The starting design is a 115-residue nanobody that sits against loops and a helix of its target, a RelE family toxin from a type II toxin-antitoxin system of the Bacillus cereus group. All structures here are computed, and the binding outcomes are judged from those models rather than measured.

Target: MNYEQFLNQQLKPHNVKVKFGQNALRDLKDYDKRTREIIITLLLKRGQSGPLIKPEGIGEPLHGNLKGFTKIKYKNLNLRIVYRPLKDGMILMAVIAVGPRDREKVYNLAVKRLTGFQHEMQKQA

Starting binder: EVQLVESGGGLVQTGDSLRLSCAASGSNLRSYTSAWFRQAPGKQRELVARVNPEGGTNYADFAKVRFTISRDTAKQTVYLQMSSLRPEDTAVYYCAVFLGLLTYWGQGTQVTVSS

Folding the sequences together gives this model.
Amino acid sequence: MNYEQFLNQQLKPHNVKVKFGQNALRDLKDYDKRTREIIITLLLKRGQSGPLIKPEGIGEPLHGNLKGFTKIKYKNLNLRIVYRPLKDGMILMAVIAVGPRDREKVYNLAVKRLTGFQHEMQKQA
Amino acid sequence: EVQLVESGGGLVQTGDSLRLSCAASGSNLRSYTSAWFRQAPGKQRELVARVNPEGGTNYADFAKVRFTISRDTAKQTVYLQMSSLRPEDTAVYYCAVFLGLLTYWGQGTQVTVSS
């Protein structure tokens, strides 16, 4: 299943699209099918409800090296999805990392990925 | 169960203003994002504007100058103030509430803008 195509078909009427960075796609492969479906559901729900950072959307801002990013959390699995919302007509949810919060693991991964991620997103623009 | 009832549509002239209302029951607008969508003949339903639980808003590009979404959480009502209406704004306008994975829709109210 192509998760980006599914999400983008569902979110187009909501003025939202989703793009996974290559490392975030690799993160998804480390989860079983049930957990991947939860991750996709969380992204769908965020995109419908308003993926921008507060106050324009519902995203709590991240700070420091991840300024401009926000997260979706799922407490039952200690799971975080880290993405950058960008508005240019439509809202892009650009996903940089999916992983556990334990010992700031997902945030440390996102920071390490920043340079490559920025390059990936510029090629898509 | 959430029920949404739109009102305030009608036939207006180019340049007119119109205020749409959406009465919500069975939900708490303080807890969930509300939105207006529209669907013109032969087109897909498209977002007009959202208002989030904290009151923040965002708009589609066509709407951000001429339309204002608002809500009254005491009355459980969402509004769309439309100004400087144009014939291309002719559509059925729908209220929506996003409740977890569920989306609740009203039945829609027709807005027709004549030349």
């Amino acid at each position: 299943m192509n998760y980006e195509q599914f999400l983008n078909q569902q979110l187009k009427p909501h003025n939202v699209k989703v793009k996974f960075g290559q490392n975030a796609l690799r993160d998804l492969k480390d989860y079983d099918k049930r957990t991947r479906e939860i991750i996709i559901t969380l992204l769908l729900k965020r995109g419908q409800s308003g993926p921008l950072i507060k106050p324009e959307g519902i995203g709590e801002p991240l700070h420091g090296n991840l300024k401009g990013f926000t997260k979706i959390k799922y407490k039952n699995l200690n799971l975080r999805i880290v993405y950058r919302p960008l508005k240019d007509g439509m809202i892009l949810m650009a996903v940089i990392a999916v992983g556990p919060r334990d010992r700031e693991k997902v945030y440390n991964l996102a920071v390490k990925r920043l340079t490559g991620f920025q390059h990936e997103m510029q090629k898509q623009a | 169960e959430v029920q949404l009832v739109e009102s305030g549509g009608g036939l207006v002239q180019t340049g007119d203003s119109l205020r749409l209302s959406c009465a919500a029951s069975g939900s708490n607008l303080r807890s969930y994002t509300s939105a207006w969508f529209r669907q013109a003949p032969g087109k897909q339903r498209e977002l007009v504007a959202r208002v989030n639980p904290e009151g923040g808003t965002n708009y589609a590009d066509f709407a951000k100058v001429r339309f204002t979404i608002s809500r009254d959480t005491a009355k459980q009502t969402v509004y769309l103030q439309m100004s400087s209406l144009r014939p291309e704004d002719t559509a059925v306008y729908y209220c929506a509430v996003f409740l977890g994975l569920l989306t609740y829709w009203g039945q829609g109210t027709q807005v027709t803008v004549s030349s």

Numbering runs sequentially along each chain. Binder residues T33, R50, N52 and N58 hydrogen-bond to the target's backbone, and the binder's E54 forms a salt bridge with target K54. Binder F37, L47 and F98 gather around target H14.

Does G100D raise binding?

Prediction: It does, greatly. In CDR3, glycine grazes target K45 and Q48, while aspartate grazes only K45, and binder L101 loses its contact with target T41. A negative charge near the lysine may help, though the contacts hardly explain so large a gain. This mutant becomes the current lead.

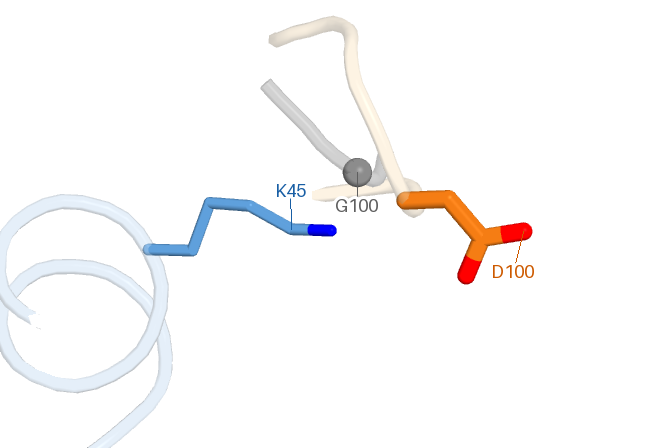
G100D beside target K45, with the old side chain gray, the new one orange and target residues blue. Dashes in these pictures mark polar contacts in a single prediction; only those that persist from model to model count as bonds in the text.

If P53R goes into the binder, is the complex more or less stable?

Prediction: Much less stable. This CDR2 proline only brushes target I58, yet the mutant cannot be placed reliably. Proline's rigid ring may shape the loop for its neighbours.

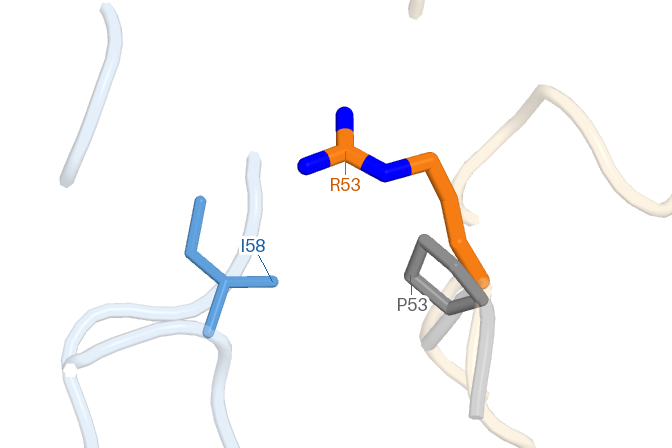
P53R with target I58.

How does N58E alter recognition of the target?

Prediction: Recognition worsens sharply. The CDR2 asparagine rests on target L52 and hydrogen-bonds to the backbone of E56. Glutamate yields no dependable binding arrangement, perhaps because it cannot donate that bond and brings negative charge near an acidic residue.

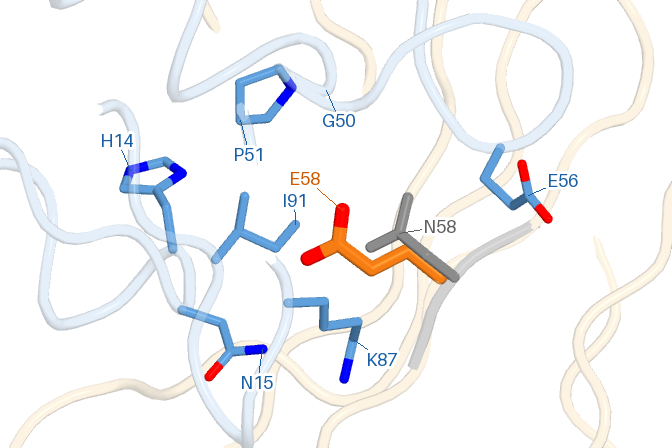
N58E laid onto the earlier pose, with target H14, N15, G50, P51, E56, K87 and I91.

Is T103Y likely to harm binding?

Prediction: Yes, severely. Threonine in CDR3 lightly touches target Q48, and with tyrosine the docking becomes uncertain. The ring may be too bulky here.

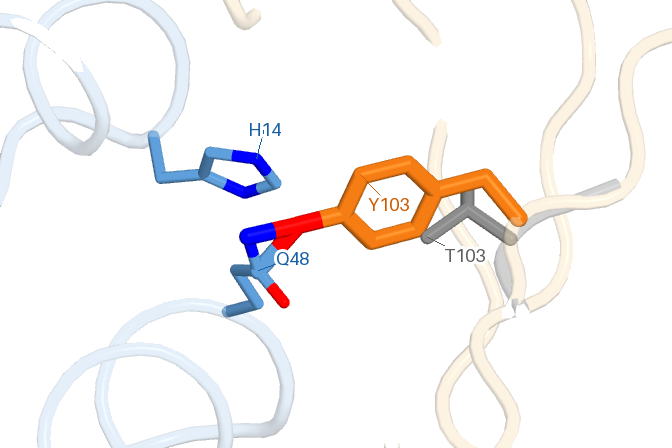
T103Y with target H14 and Q48.

Does L99M strengthen binding?

Prediction: It does. Leucine at this CDR3 position has no consistent target contact, whereas methionine's backbone hydrogen-bonds to target K45. Since the bond comes from the main chain, the flexible side chain may help indirectly, by letting the loop settle. The mutation is kept.

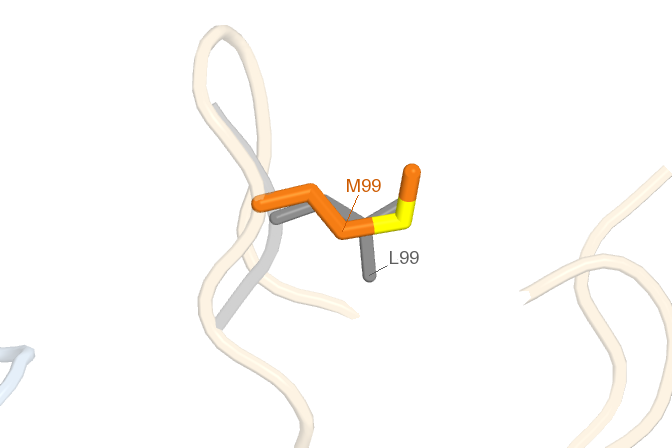
Close-up of L99M.

With T57D/F98Q/L102H, is the complex more or less stable?

Prediction: Far less stable. In the current lead, CDR3's F98 lies against target H14 and Q48, while T57 in CDR2 skims target P55 and E56, and L102 in CDR3 skims target K45. The mutant has no reliable placement. Losing the aromatic ring is a plausible cause, but the three effects cannot be separated.

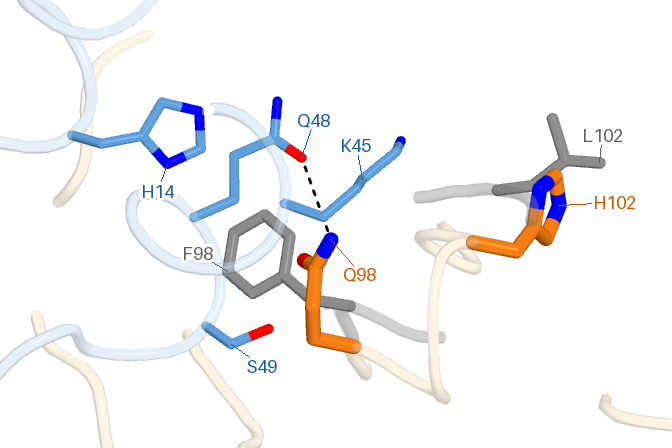
F98Q/L102H with target H14, K45, Q48 and S49.

How does T33N/R50Q/T103L change recognition?

Prediction: Recognition is much worse. T33 in CDR1 hydrogen-bonds to the backbone of target S49, R50 in CDR2 does so with target H14, G47 and Q48, and T103 grazes target Q48. No clear docking emerges for the mutant. Glutamine probably cannot reproduce arginine's network, although any of the mutations could contribute.

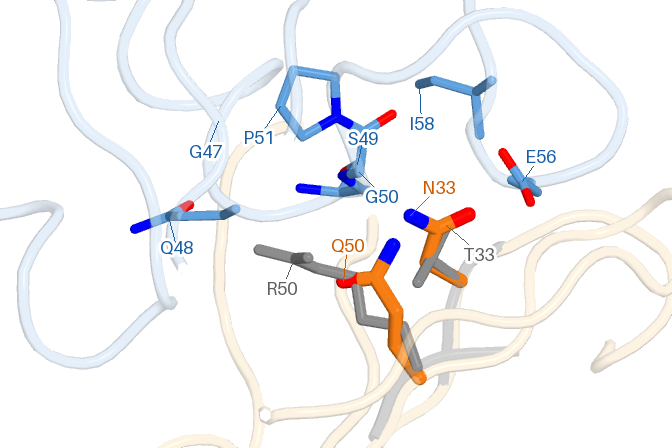
T33N/R50Q laid onto the earlier pose, with target G47 to P51, E56 and I58.

Is Y59F likely to hurt binding?

Prediction: No, it is likely neutral. Both residues hydrogen-bond to target K87 through the CDR2 backbone, so tyrosine's hydroxyl appears dispensable. The current lead keeps tyrosine.

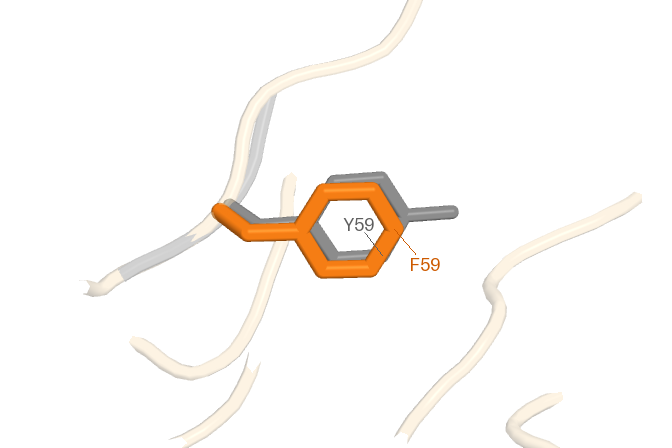
Close-up of Y59F.

Does G56L increase binding?

Prediction: It doesn't; it lowers it greatly. This CDR2 glycine sits at the edge of target P55 and E56, and leucine leaves the binder's position unresolved. The loop may need glycine's small size or its unusual backbone freedom.

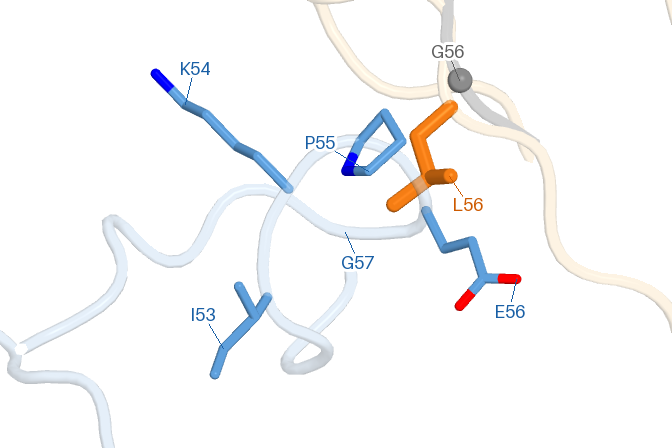
G56L laid onto the earlier pose, with target I53 to G57.

Would L102P make the complex more or less stable?

Prediction: About equally stable. Proline gives up leucine's faint contact with target K45, while binder D100 gains a salt bridge to that lysine and binder L101 settles against it. These shifts bring no net benefit, and the mutation is not kept.

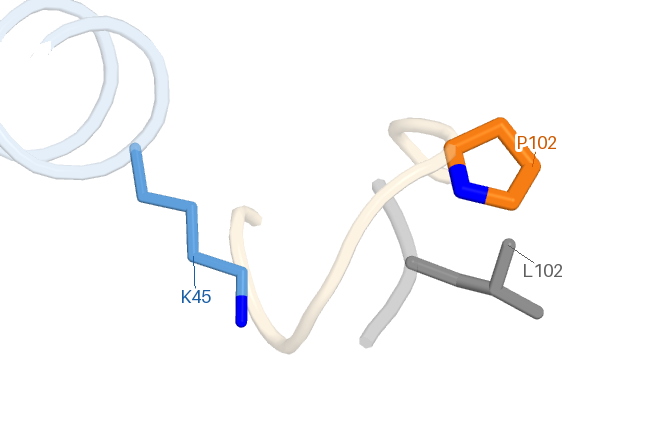
L102P with target K45.

What does N52E do to recognition?

Prediction: Recognition deteriorates badly. The CDR2 asparagine hydrogen-bonds to the backbone of target P55 and G57, and the mutant finds no convincing fit. A charged glutamate cannot donate hydrogen bonds to backbone carbonyls, which may explain the loss.

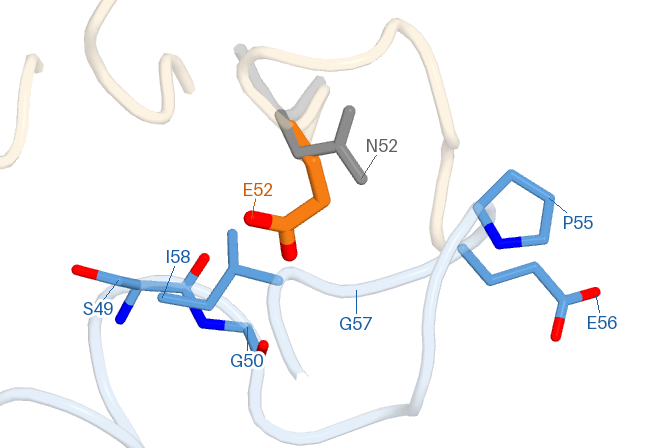
N52E laid onto the earlier pose, with target S49, G50 and P55 to I58.

Is T103M likely to be harmful to binding?

Prediction: Yes, very harmful. Threonine's light touch on target Q48 gives way to an uncertain complex. As with tyrosine, size may be the trouble, even for a flexible side chain.

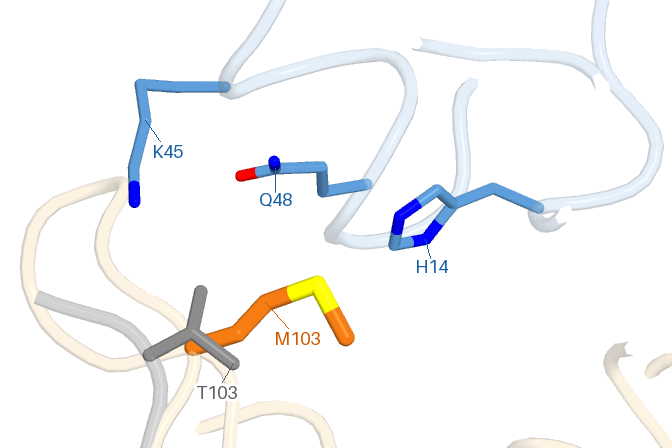
T103M laid onto the earlier pose, with target H14, K45 and Q48.

Does T103L alone raise binding?

Prediction: No, it lowers it steeply. Another larger residue near target Q48 again leaves no trustworthy pose. This mutation could therefore account for the T33N/R50Q/T103L result by itself, leaving the cost of the other two unknown.

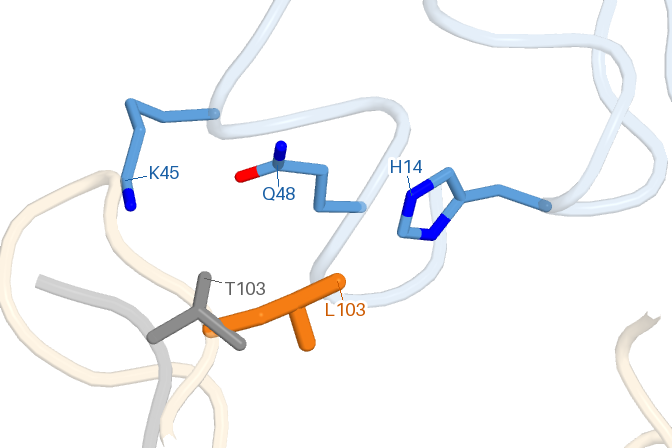
T103L laid onto the earlier pose, with target H14, K45 and Q48.

If the binder takes S34A/N52T/L102S, is the complex more or less stable?

Prediction: More stable. T52 keeps the hydrogen bond to target P55's backbone and trades the one to G57 for packing against G57 and I58. Threonine's hydroxyl and methyl group seem suited to this double role. Binder position 34 in CDR1 has no lasting contact before or after, and S102 loses leucine's brush with target K45. No single mutation can be credited, and all three enter the current lead.

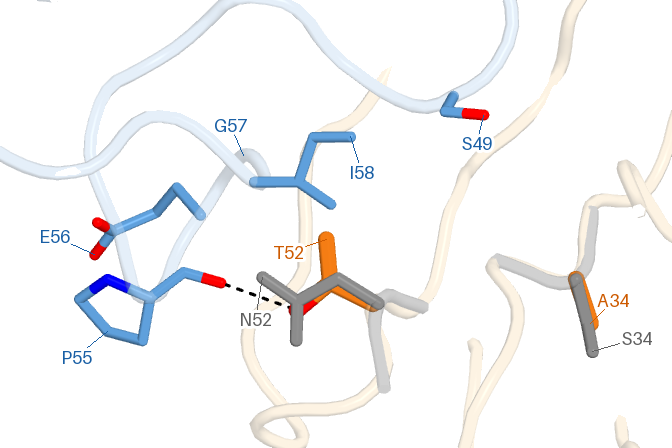
S34A/N52T with target S49 and P55 to I58.

How does T103S affect recognition?

Prediction: Recognition is essentially unchanged. Serine grazes target Q48 just as threonine does, supporting the idea that a small polar residue fits here. Threonine stays.

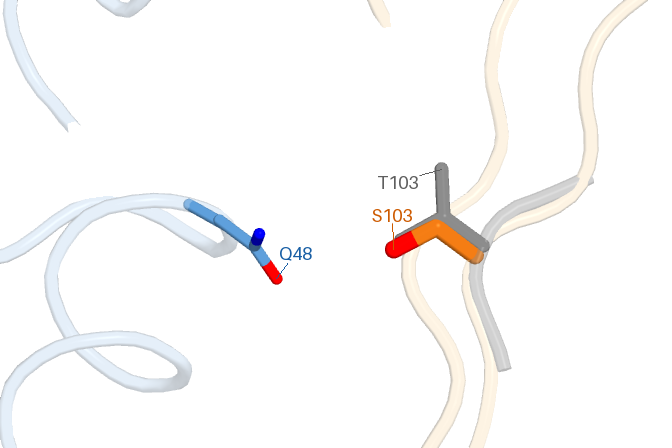
T103S with target Q48.

Is T57S likely to damage binding?

Prediction: No, it is likely neutral. Threonine skims target E56, and serine skims P55 and E56, so the methyl group seems to matter little. The mutation is not carried forward.

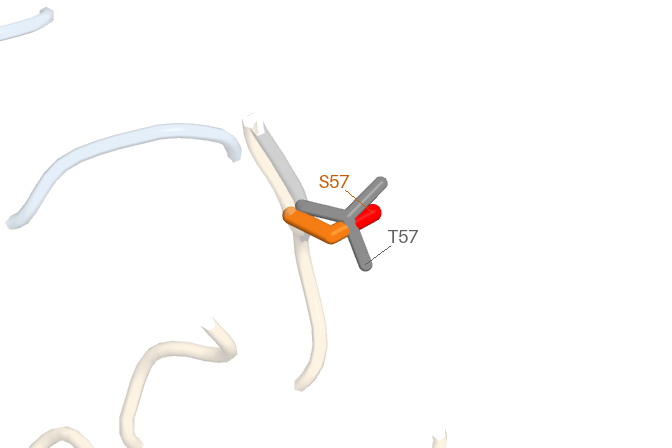
Close-up of T57S.

Does Y59F raise binding in the current lead, which now carries S34A/N52T/L102S?

Prediction: It doesn't; binding is flat. The backbone hydrogen bond to target K87 again survives, and tyrosine is retained.

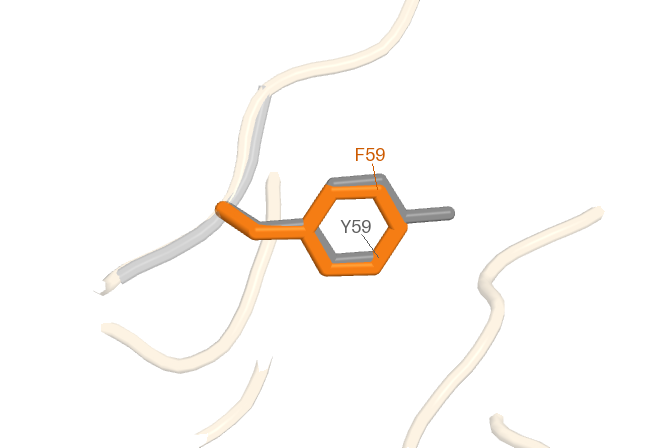
Close-up of Y59F.

Would the complex be more or less stable with G56E?

Prediction: Much less stable. Glycine's slight contact with target P55 and E56 gives way to an unresolved docking. Repulsion from target E56 is possible, but uncharged leucine also fares badly, so space or backbone shape is the likelier shared cause.

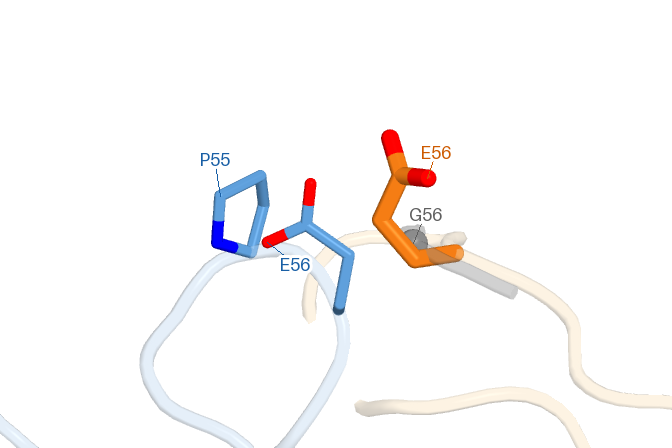
G56E with target P55 and E56.

The best design overall carries S34A/N52T/L99M/G100D/L102S. Its interface is modelled with confidence, and it is predicted to bind far better than the starting design.

Final binder: EVQLVESGGGLVQTGDSLRLSCAASGSNLRSYTAAWFRQAPGKQRELVARVTPEGGTNYADFAKVRFTISRDTAKQTVYLQMSSLRPEDTAVYYCAVFMDLSTYWGQGTQVTVSS

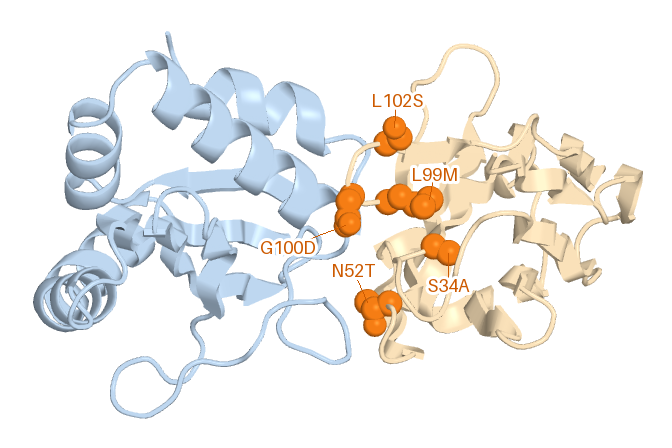
The final complex, with the target pale blue, the binder pale orange and side chains that differ from the start as orange spheres.

What does this target want from a binder?

The predictions favor hydrogen bonds to the target's exposed backbone, supplied by binder T33, R50, N58 and a compact donor such as threonine or asparagine at 52. Hydrophobic F37, L47 and F98 surround target H14, while the binder's acidic E54 and D61 pair with target K54 and K87 respectively. Near target K45, the models prefer methionine at binder position 99 and aspartate at 100, with D100 providing the backbone hydrogen bond in the final complex.

Binder positions 57 and 59 tolerate conservative swaps, and 102 appears not to need leucine. The predictions favor keeping the binder's P53, G56 and a small hydroxyl-bearing residue at 103, however slight their contacts look, and avoiding glutamate at 52 or 58 and bulk at 103.